Shaping an antibody against Vibrio quinol monooxygenase

The surface this antibody covers on Vibrio quinol monooxygenase runs from a helical stretch through a loop and onto a strand, mixing hydrophobic side chains with charged ones. The binder is an Fv, numbered sequentially along each chain shown.

Target sequence: MIHLTATFHAQPGKEQELKEVLTRALEPTRNEEGCVRYQLFQDKDNACHFVFQEQFKDQQAFELHGKTEHFALLISQIDNLLECEPKLVFFDEL

Starting design: VH: QITLKESGPTLVKPTQTLTLTCTVSGFLQSFYDKHWIRQPPGKALEWLGVIENNGKKSYNAAFMSRLTITKDNSKNQVVLTMNNMDPVDTATYYCARASIYYKAFDYWGQGTLVTVSS VL: DIQMTQSPSSLSASVGDRVTITCKASQDISDYFAWYQQKPGKAPKLLIYDATSRATGVPDRFSGSGYGTDFTFTISSLQPEDIATYFCQQYGSYPYTFGQGTKLEIK

Computed backbone of the complex, before any changes:
């Protein structure tokens, strides 16, 4: 089981565009056989702040996610929308 | 446009320390590990080491005692330091990126030739 | 360390020929395997990754196959611009290792 969070910060004024781009990735990613969880959250106090909670069955599922066309599209669309680099954190489940 | 550019000295004397900087642009660095690879003239590529997107480092054991890789995301830079250079370390030095997902080197810098001689 | 052995070390062929290069890993690397093209004075260019996947912008005449320890690279119809050295690489475990290369020339 691969567990991670991915944090994104939109540039001021681009939060709606980032929200739309990130939201479009939800259904295609959830349809991947190896995707167990893929949830997107927007911070109630900071509309520019978004967090994915992600869970994949195993390392192979995680690698396949990175090869999908919908992931490539997501990455191409967010590069000019972000205030800073995304932060990815991987976890062990206790 | 995705770019990686190596910069640093092209001539180093034996025993000196080599410092090379890879400046990266045009991509989200958090999704990519950055590697250093070298190619001695007329010989195979040699993997030197990696700094992963999370800051974890791994070095080829053949170079580990004299090799350091660091990064500064705020400057979009990855730095190679190699101590105690020897004429056999004469090579073209490359930086390259690899996706955290599929690990192949899809973009390389142009490389910089470093000559080690007295 | 995983040793990558390429065959042949050099190859001469005519335009239009089918060209095949092989690479053998000293241990099982699944499909964590790539092919690169390198022209004189240039950085390597990724052609094939994960043993069979063509990198973006790579012509259809380039293909790869294999799994585990035995890998094959094919140019279906050799073009003049394909003169280069071709390298295999494993990325299944550190240290990543490369084949010694195959120098391809046109007759």
């Amino acid at each position: 089981m691969i567990h991670l969070t991915a944090t994104f910060h939109a540039q001021p004024g681009k939060e709606q565009e980032l929200k739309e781009v990130l939201t479009r990735a939800l259904e295609p990613t959830r349809n991947e056989e190896g995707c167990v969880r893929y949830q997107l959250f927007q911070d109630k106090d900071n509309a520019c702040h978004f967090v994915f909670q992600e869970q994949f069955k195993d390392q192979q599922a995680f690698e396949l996610h990175g090869k999908t066309e919908h992931f490539a599209l997501l990455i191409s669309q967010i590069d000019n929308l972000l205030e800073c680099e995304p932060k990815l954190v991987f976890f062990d489940e206790l | 446009q995705i770019t990686l550019k190596e910069s640093g000295p092209t001539l180093v004397k034996p025993t000196q320390t080599l410092t090379l900087t890879c400046t990266v642009s045009g991509f989200l660095q958090s999704f990519y590990d950055k590697h250093w690879i070298r190619q001695p003239p007329g010989k195979a590529l040699e993997w030197l080491g990696v700094i992963e997107n999370n800051g974890k480092k791994s070095y080829n054991a053949a170079f580990m005692s004299r090799l350091t890789i660091t990064k500064d995301n705020s400057k979009n830079q990855v730095v190679l330091t190699m101590n105690n250079m020897d004429p056999v370390d004469t090579a073209t030095y490359y930086c390259a990126r690899a996706s955290i997902y599929y690990k192949a080197f899809d973009y390389w810098g142009q490389g910089t030739l470093v000559t080690v001689s007295s | 360390d995983i040793q990558m052995t390429q065959s042949p070390s050099s190859l001469s062929a005519s335009v239009g020929d089918r060209v095949t290069i092989t690479c053998k890993a000293s241990q099982d690397i699944s499909d964590y395997f790539a092919w690169y093209q390198q022209k004189p004075g240039k950085a390597p260019k990724l052609l094939i990754y994960d043993a069979t996947s063509r990198a973006t912008g790579v012509p259809d005449r380039f293909s790869g196959s294999g799994y585990g320890t035995d890998f094959t690279f094919t140019i279906s119809s050799l073009q003049p611009e394909d003169i280069a050295t071709y390298f295999c690489q494993q990325y299944g475990s550190y240290p990543y290792t490369f084949g010694q290369g195959t120098k391809l020339e046109i007759k």

All structures and binding changes here are computed predictions, not laboratory measurements. Each round mutates the baseline, meaning the best design so far.

1. Assume heavy-chain L28M+Y102W is introduced. Is binding predicted to drop? Prediction: no, it stays about level, and the baseline stands. Heavy-chain Met28 keeps leucine's contacts with target Ile78 and Pro86, trading Leu82 for Ile75. Heavy-chain Trp102 still rests on target Lys67 and adds Gly66. Both swaps preserve side-chain character, which may explain the tie.

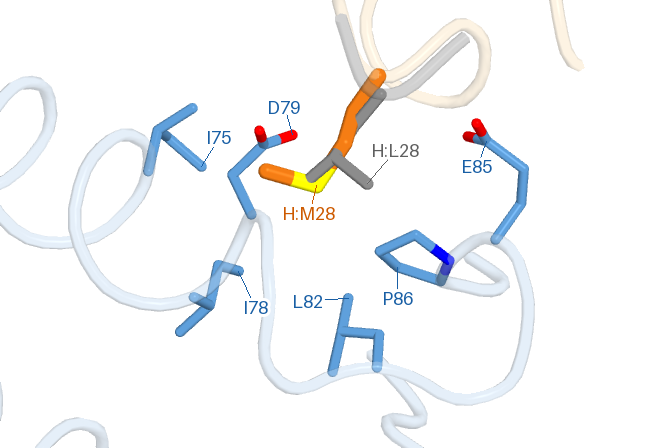
Heavy-chain L28M, with the old side chain gray, the new one orange, and target Ile75, Ile78, Leu82 and Pro86 blue. In every panel, a dashed line is a polar contact in that particular model; the discussion ignores those that don't recur across predictions.

2. Is heavy-chain Y101L + light-chain D50W expected to keep, gain or lose binding? Prediction: likely to lose it. Heavy-chain Leu101 holds target Phe62, Gly66 and Phe71 but releases His65. Light-chain Trp50 gives up aspartate's salt bridge to target Lys67, instead lying against Glu63, Leu64 and Lys67. New light-chain hydrogen bonds to target Glu63 and Lys67 apparently fail to compensate.

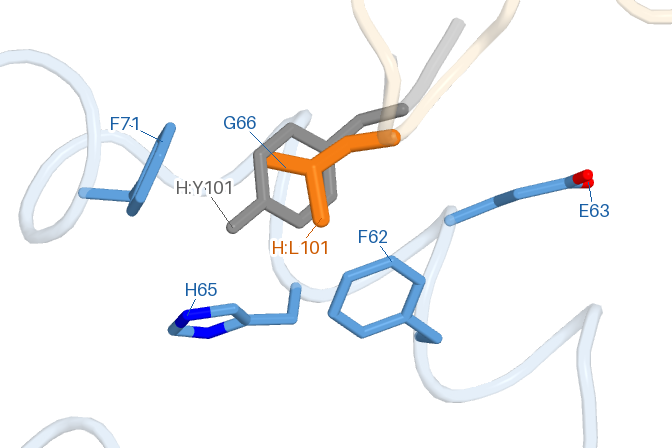
Heavy-chain Y101L beside target Phe62, His65, Gly66 and Phe71.

3. True or false: heavy-chain Q29H+Y101T would cost some binding. Prediction: true, and the loss is large. In the baseline, heavy-chain Gln29 hydrogen-bonds through its backbone to target Glu85, while heavy-chain Tyr101 sits against target Phe62, His65, Gly66 and Phe71. The variant cannot be placed reliably, so its contacts are unknown. Threonine may be too small to replace the ring.

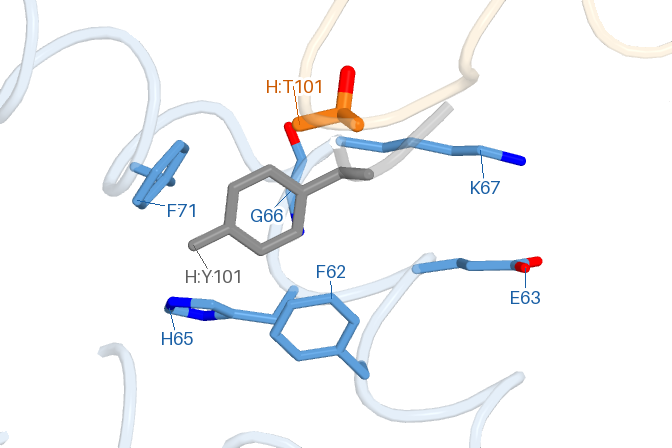
Heavy-chain Y101T, overlaid on the baseline pose, with target Phe62, His65, Gly66 and Phe71.

4. Heavy-chain N54T+Y101F: keep or toss? Prediction: keep; binding improves, and both mutations enter the baseline. Heavy-chain Thr54 grazes target Phe90, where asparagine has no stable contact. Heavy-chain Phe101 retains target Phe62, Gly66 and Phe71 and exchanges His65 for Glu63. Both mutations reduce polarity near aromatic target residues, a plausible benefit, though neither can be credited alone.

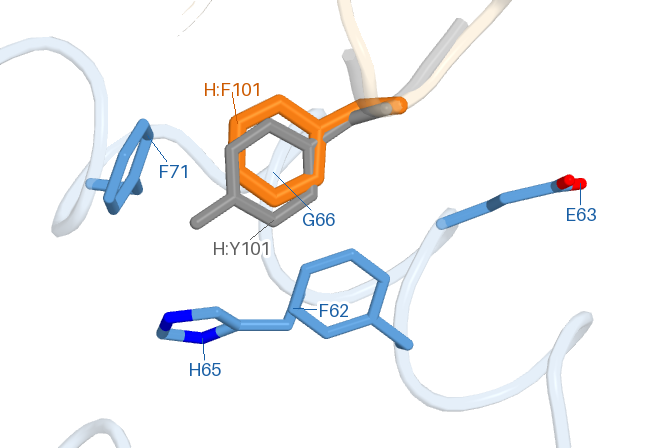
Heavy-chain Y101F with target Phe62, Glu63, His65, Gly66 and Phe71.

5. Which direction does binding move with heavy-chain Q29R? Prediction: nowhere much, so the baseline is unchanged. Arginine keeps the backbone hydrogen bond to target Glu85 and adds a salt bridge to it, while light-chain Tyr32 loses hold of target Glu63. Pairing charges means shedding water, which may cancel the benefit.

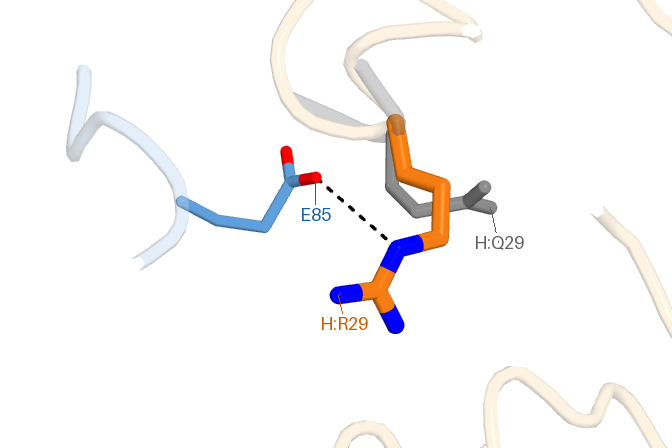
Heavy-chain Q29R beside target Glu85.

6. Weaker or stronger: the binder with heavy-chain L28H+F31I? Prediction: much weaker. In the baseline, heavy-chain Leu28 lies on target Ile75, Ile78 and Pro86, and heavy-chain Phe31 on target Phe71, Ile75 and Leu88. No trustworthy arrangement emerges for the variant. Adding polarity and removing a phenyl ring plausibly suits this greasy patch poorly.

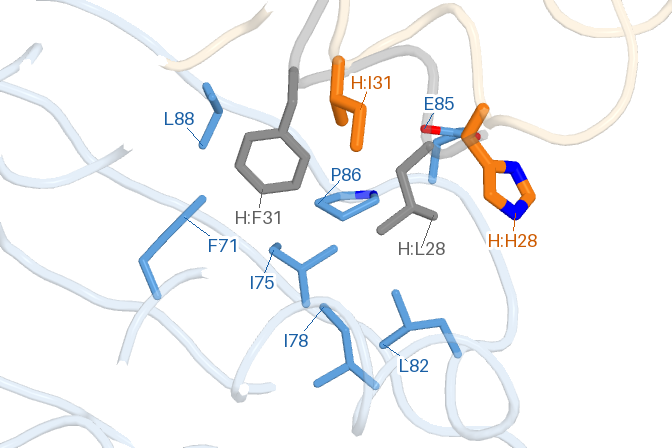
Heavy-chain L28H+F31I, overlaid on the baseline pose, with target Phe71, Ile75, Ile78, Pro86 and Leu88.

7. Suppose heavy-chain N53P+F101Y is introduced. Is binding predicted to drop? Prediction: no, it holds roughly steady, and neither mutation is adopted. Heavy-chain Pro53 loses asparagine's faint touch on target Leu88, and heavy-chain Tyr101 shifts from target Glu63 back to His65. Either ring at heavy-chain position 101 seems able to cover target Phe62 and Phe71.

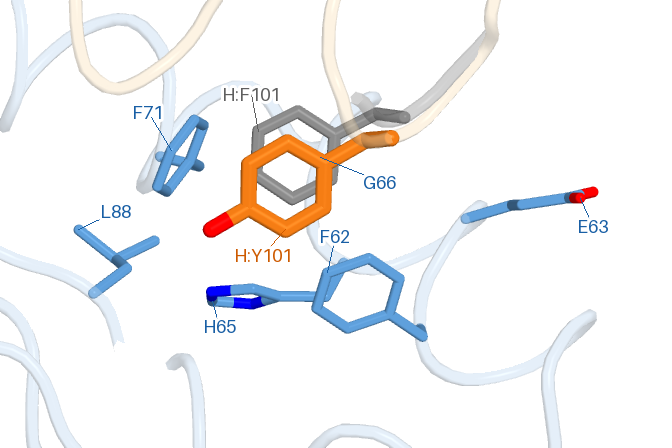
Heavy-chain F101Y near target Phe62, Glu63, His65 and Phe71.

8. Should we expect heavy-chain F31Y+F101L to keep, gain or lose binding? Prediction: likely to lose a great deal. Both baseline phenylalanines touch target Phe71, but the variant's placement is too uncertain to assign contacts. Tyrosine may push a hydroxyl into hydrophobic surroundings, and leucine offers less flat surface; either could be responsible.

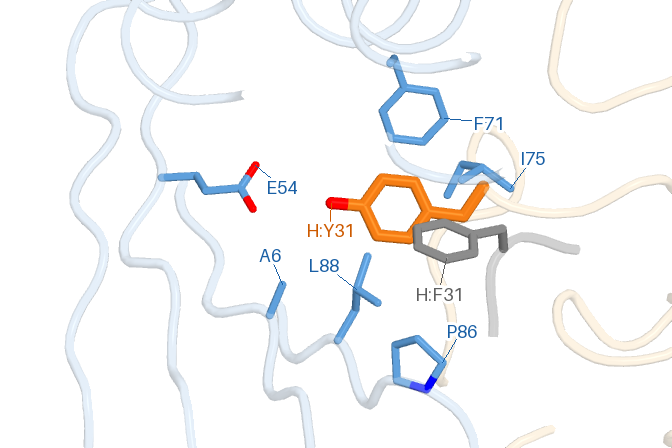
Heavy-chain F31Y among target Phe71, Ile75, Pro86 and Leu88.

9. True or false: heavy-chain S30N would weaken binding. Prediction: true, severely. Asparagine preserves the backbone-mediated hydrogen bonds with target Glu85 and Pro86, but loses serine's additional bond to Glu85 and its close fit against Pro86. Light-chain Tyr32 also lets go of target Glu63. The target loop appears to need the short reach of serine's hydroxyl.

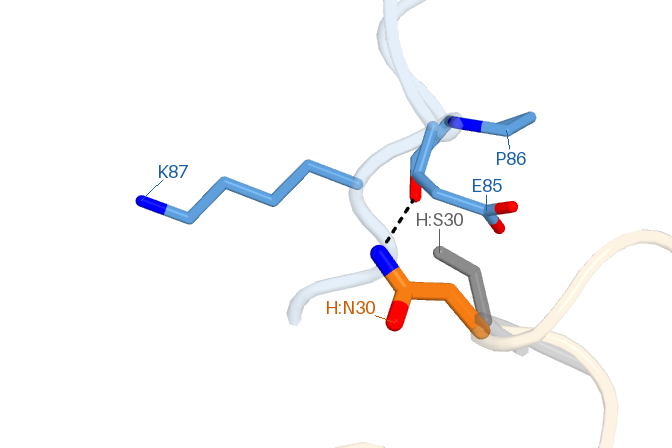
Heavy-chain S30N with target Glu85, Pro86 and Lys87.

10. Heavy-chain Q29K: keep or toss, binding-wise? Prediction: either, as binding is essentially unaffected; glutamine stays. Like arginine, lysine retains the backbone bond and adds a salt bridge to target Glu85. This time nothing is lost elsewhere, suggesting that the extra charge pair is simply worth little.

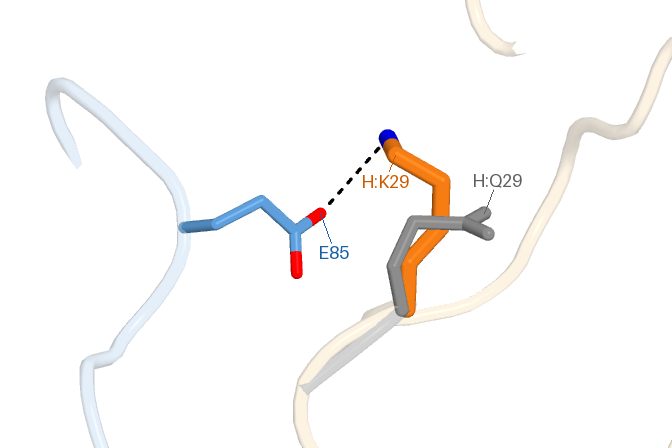
Heavy-chain Q29K beside target Glu85.

11. Which way does binding move with heavy-chain L28H + light-chain D50L? Prediction: sharply downward. Heavy-chain His28 keeps target Ile78 and hydrogen-bonds to Asp79, but abandons Ile75 and Pro86. Light-chain Leu50 touches target Glu63 and cannot form the salt bridge to Lys67. A polar group now faces grease and a greasy group faces charge, and both mismatches may contribute.

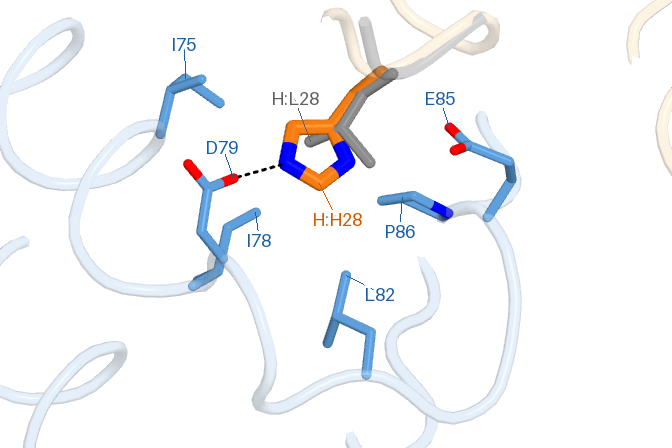
Heavy-chain L28H near target Ile75, Ile78, Asp79 and Pro86.

12. Weaker or stronger: the binder with heavy-chain N53I? Prediction: stronger, and this becomes the baseline. Asparagine only brushes target Leu88, whereas isoleucine settles against it. The gain belongs to this lone mutation, probably because a branched hydrocarbon covers the leucine better than a polar amide does.

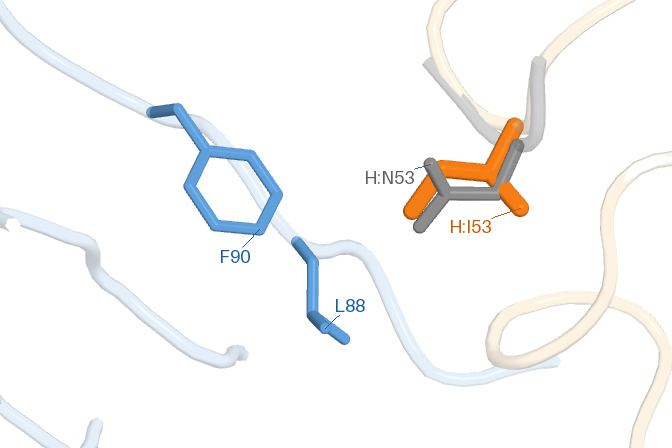
Heavy-chain N53I with target Leu88 and Phe90.

13. Assume heavy-chain F101H + light-chain D50W is introduced. Is binding expected to fall? Prediction: yes, steeply. Heavy-chain His101 stays on target Phe62, Gly66 and Phe71 with a more polar ring, and loses Glu63. Light-chain Trp50 reaches target Glu63 and Leu64 but forfeits the Lys67 salt bridge. As in round 2, light-chain Ser53 hydrogen-bonds to that lysine without rescuing the variant.

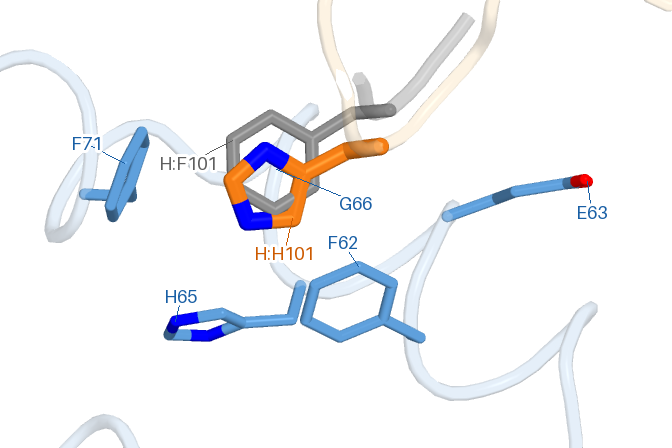
Heavy-chain F101H beside target Phe62, Glu63, Gly66 and Phe71.

14. Is heavy-chain F31L + light-chain Y49E likely to keep, gain or lose binding? Prediction: likely to lose it. Heavy-chain Leu31 retains target Ile75 and Leu88 but no longer reaches Phe71, and heavy-chain Ile53 slips off target Leu88. Light-chain position 49, in the framework, has no consistent contact before or after. The missing heavy-chain ring is the likelier cause, though the added charge could matter.

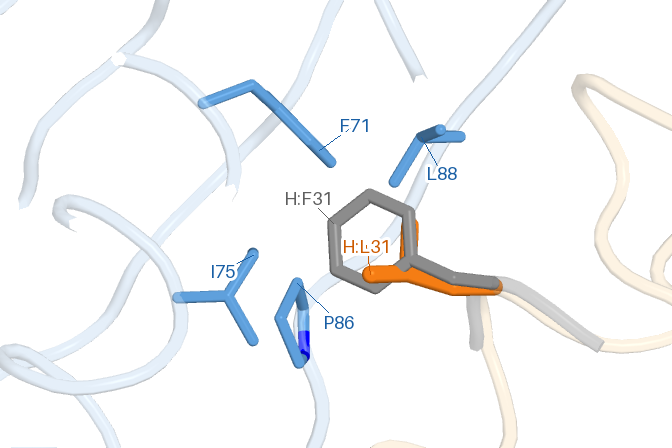
Heavy-chain F31L among target Phe71, Ile75, Pro86 and Leu88.

15. True or false: heavy-chain F101S would cost the antibody some binding. Prediction: true, by a wide margin. Serine touches target Gly66 and Lys67, giving up Phe62, Glu63 and Phe71, while heavy-chain Ile53 moves from target Leu88 to Phe90. This single mutation suggests that a bulky side chain here anchors the antibody on the helical surface.

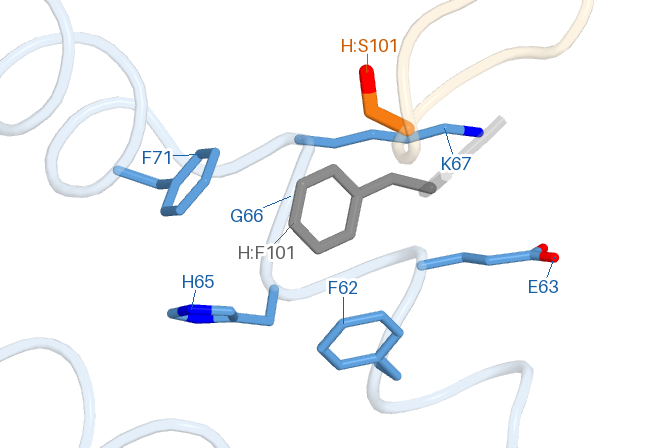
Heavy-chain F101S with target Phe62, Gly66, Lys67 and Phe71.

16. Heavy-chain I53S+F101Y: keep or toss? Prediction: toss; binding worsens. Heavy-chain Ser53 loses isoleucine's hold on target Leu88, and heavy-chain Tyr101 again swaps target Glu63 for His65. Since tyrosine is tolerated in round 7 and isoleucine helps in round 12, the serine is the more probable culprit.

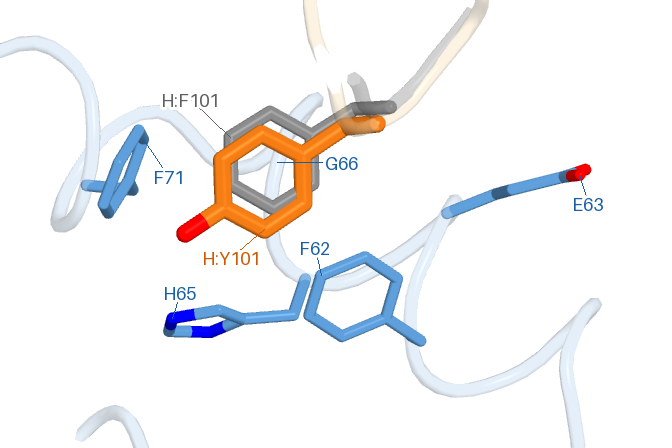
Heavy-chain F101Y beside target Phe62, Glu63, His65 and Phe71.

17. Where does binding go with heavy-chain L28M + light-chain G92D? Prediction: upward, and both mutations join the baseline. Heavy-chain Met28 contacts target Ile78 and Pro86, where leucine now meets Ile75 and Ile78, and heavy-chain Phe31 also gains target Pro86. Light-chain position 92 has no lasting contact either way. Given methionine's part in the tie of round 1, the contacts do not clearly explain this gain.

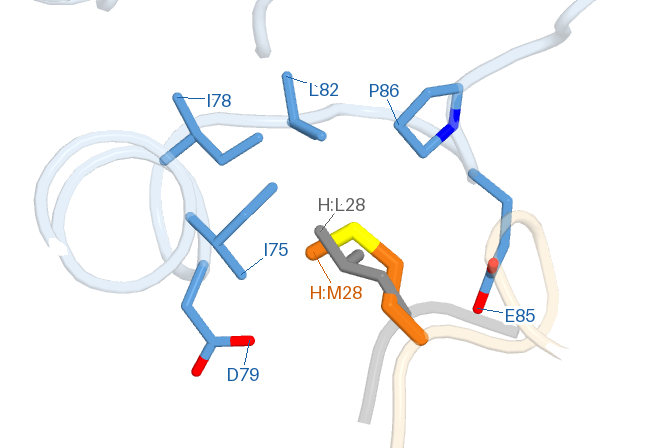
Heavy-chain L28M near target Ile75, Ile78 and Pro86.

The best design overall carries heavy-chain L28M+N53I+N54T+Y101F and light-chain G92D. It is predicted to bind far better than the start, with a confidently modelled interface.

Final design: VH: QITLKESGPTLVKPTQTLTLTCTVSGFMQSFYDKHWIRQPPGKALEWLGVIEITGKKSYNAAFMSRLTITKDNSKNQVVLTMNNMDPVDTATYYCARASIFYKAFDYWGQGTLVTVSS VL: DIQMTQSPSSLSASVGDRVTITCKASQDISDYFAWYQQKPGKAPKLLIYDATSRATGVPDRFSGSGYGTDFTFTISSLQPEDIATYFCQQYDSYPYTFGQGTKLEIK

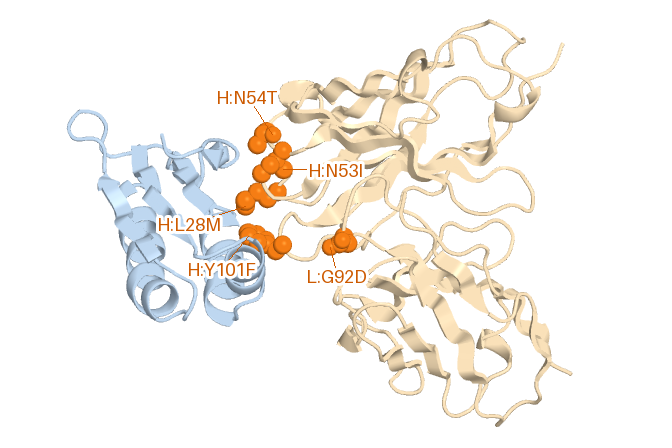
The final complex, with the target pale blue, the binder pale orange and side chains that differ from the start as orange spheres.

What does this target want? The predictions favor hydrophobic cover from the heavy chain: an aromatic ring at position 101, phenylalanine or tyrosine, against target Phe62 and Phe71; phenylalanine at 31 across target Phe71, Ile75 and Leu88; methionine or leucine at 28 near target Ile78; and isoleucine at 53 on target Leu88. Heavy-chain Thr54 extends the cover to target Phe90, though its own contribution is untested.

Among polar contacts, they favor heavy-chain Ser30 at target Glu85 and Pro86, and light-chain Asp50 opposite target Lys67. Heavy-chain position 29 bonds through its backbone and accepts glutamine, arginine or lysine about equally.

The clearest things to avoid are serine at heavy-chain 101 and asparagine at heavy-chain 30. Replacing heavy-chain Phe31 or light-chain Asp50, or putting histidine at heavy-chain 28, also accompanies a predicted loss every time, although always alongside another mutation.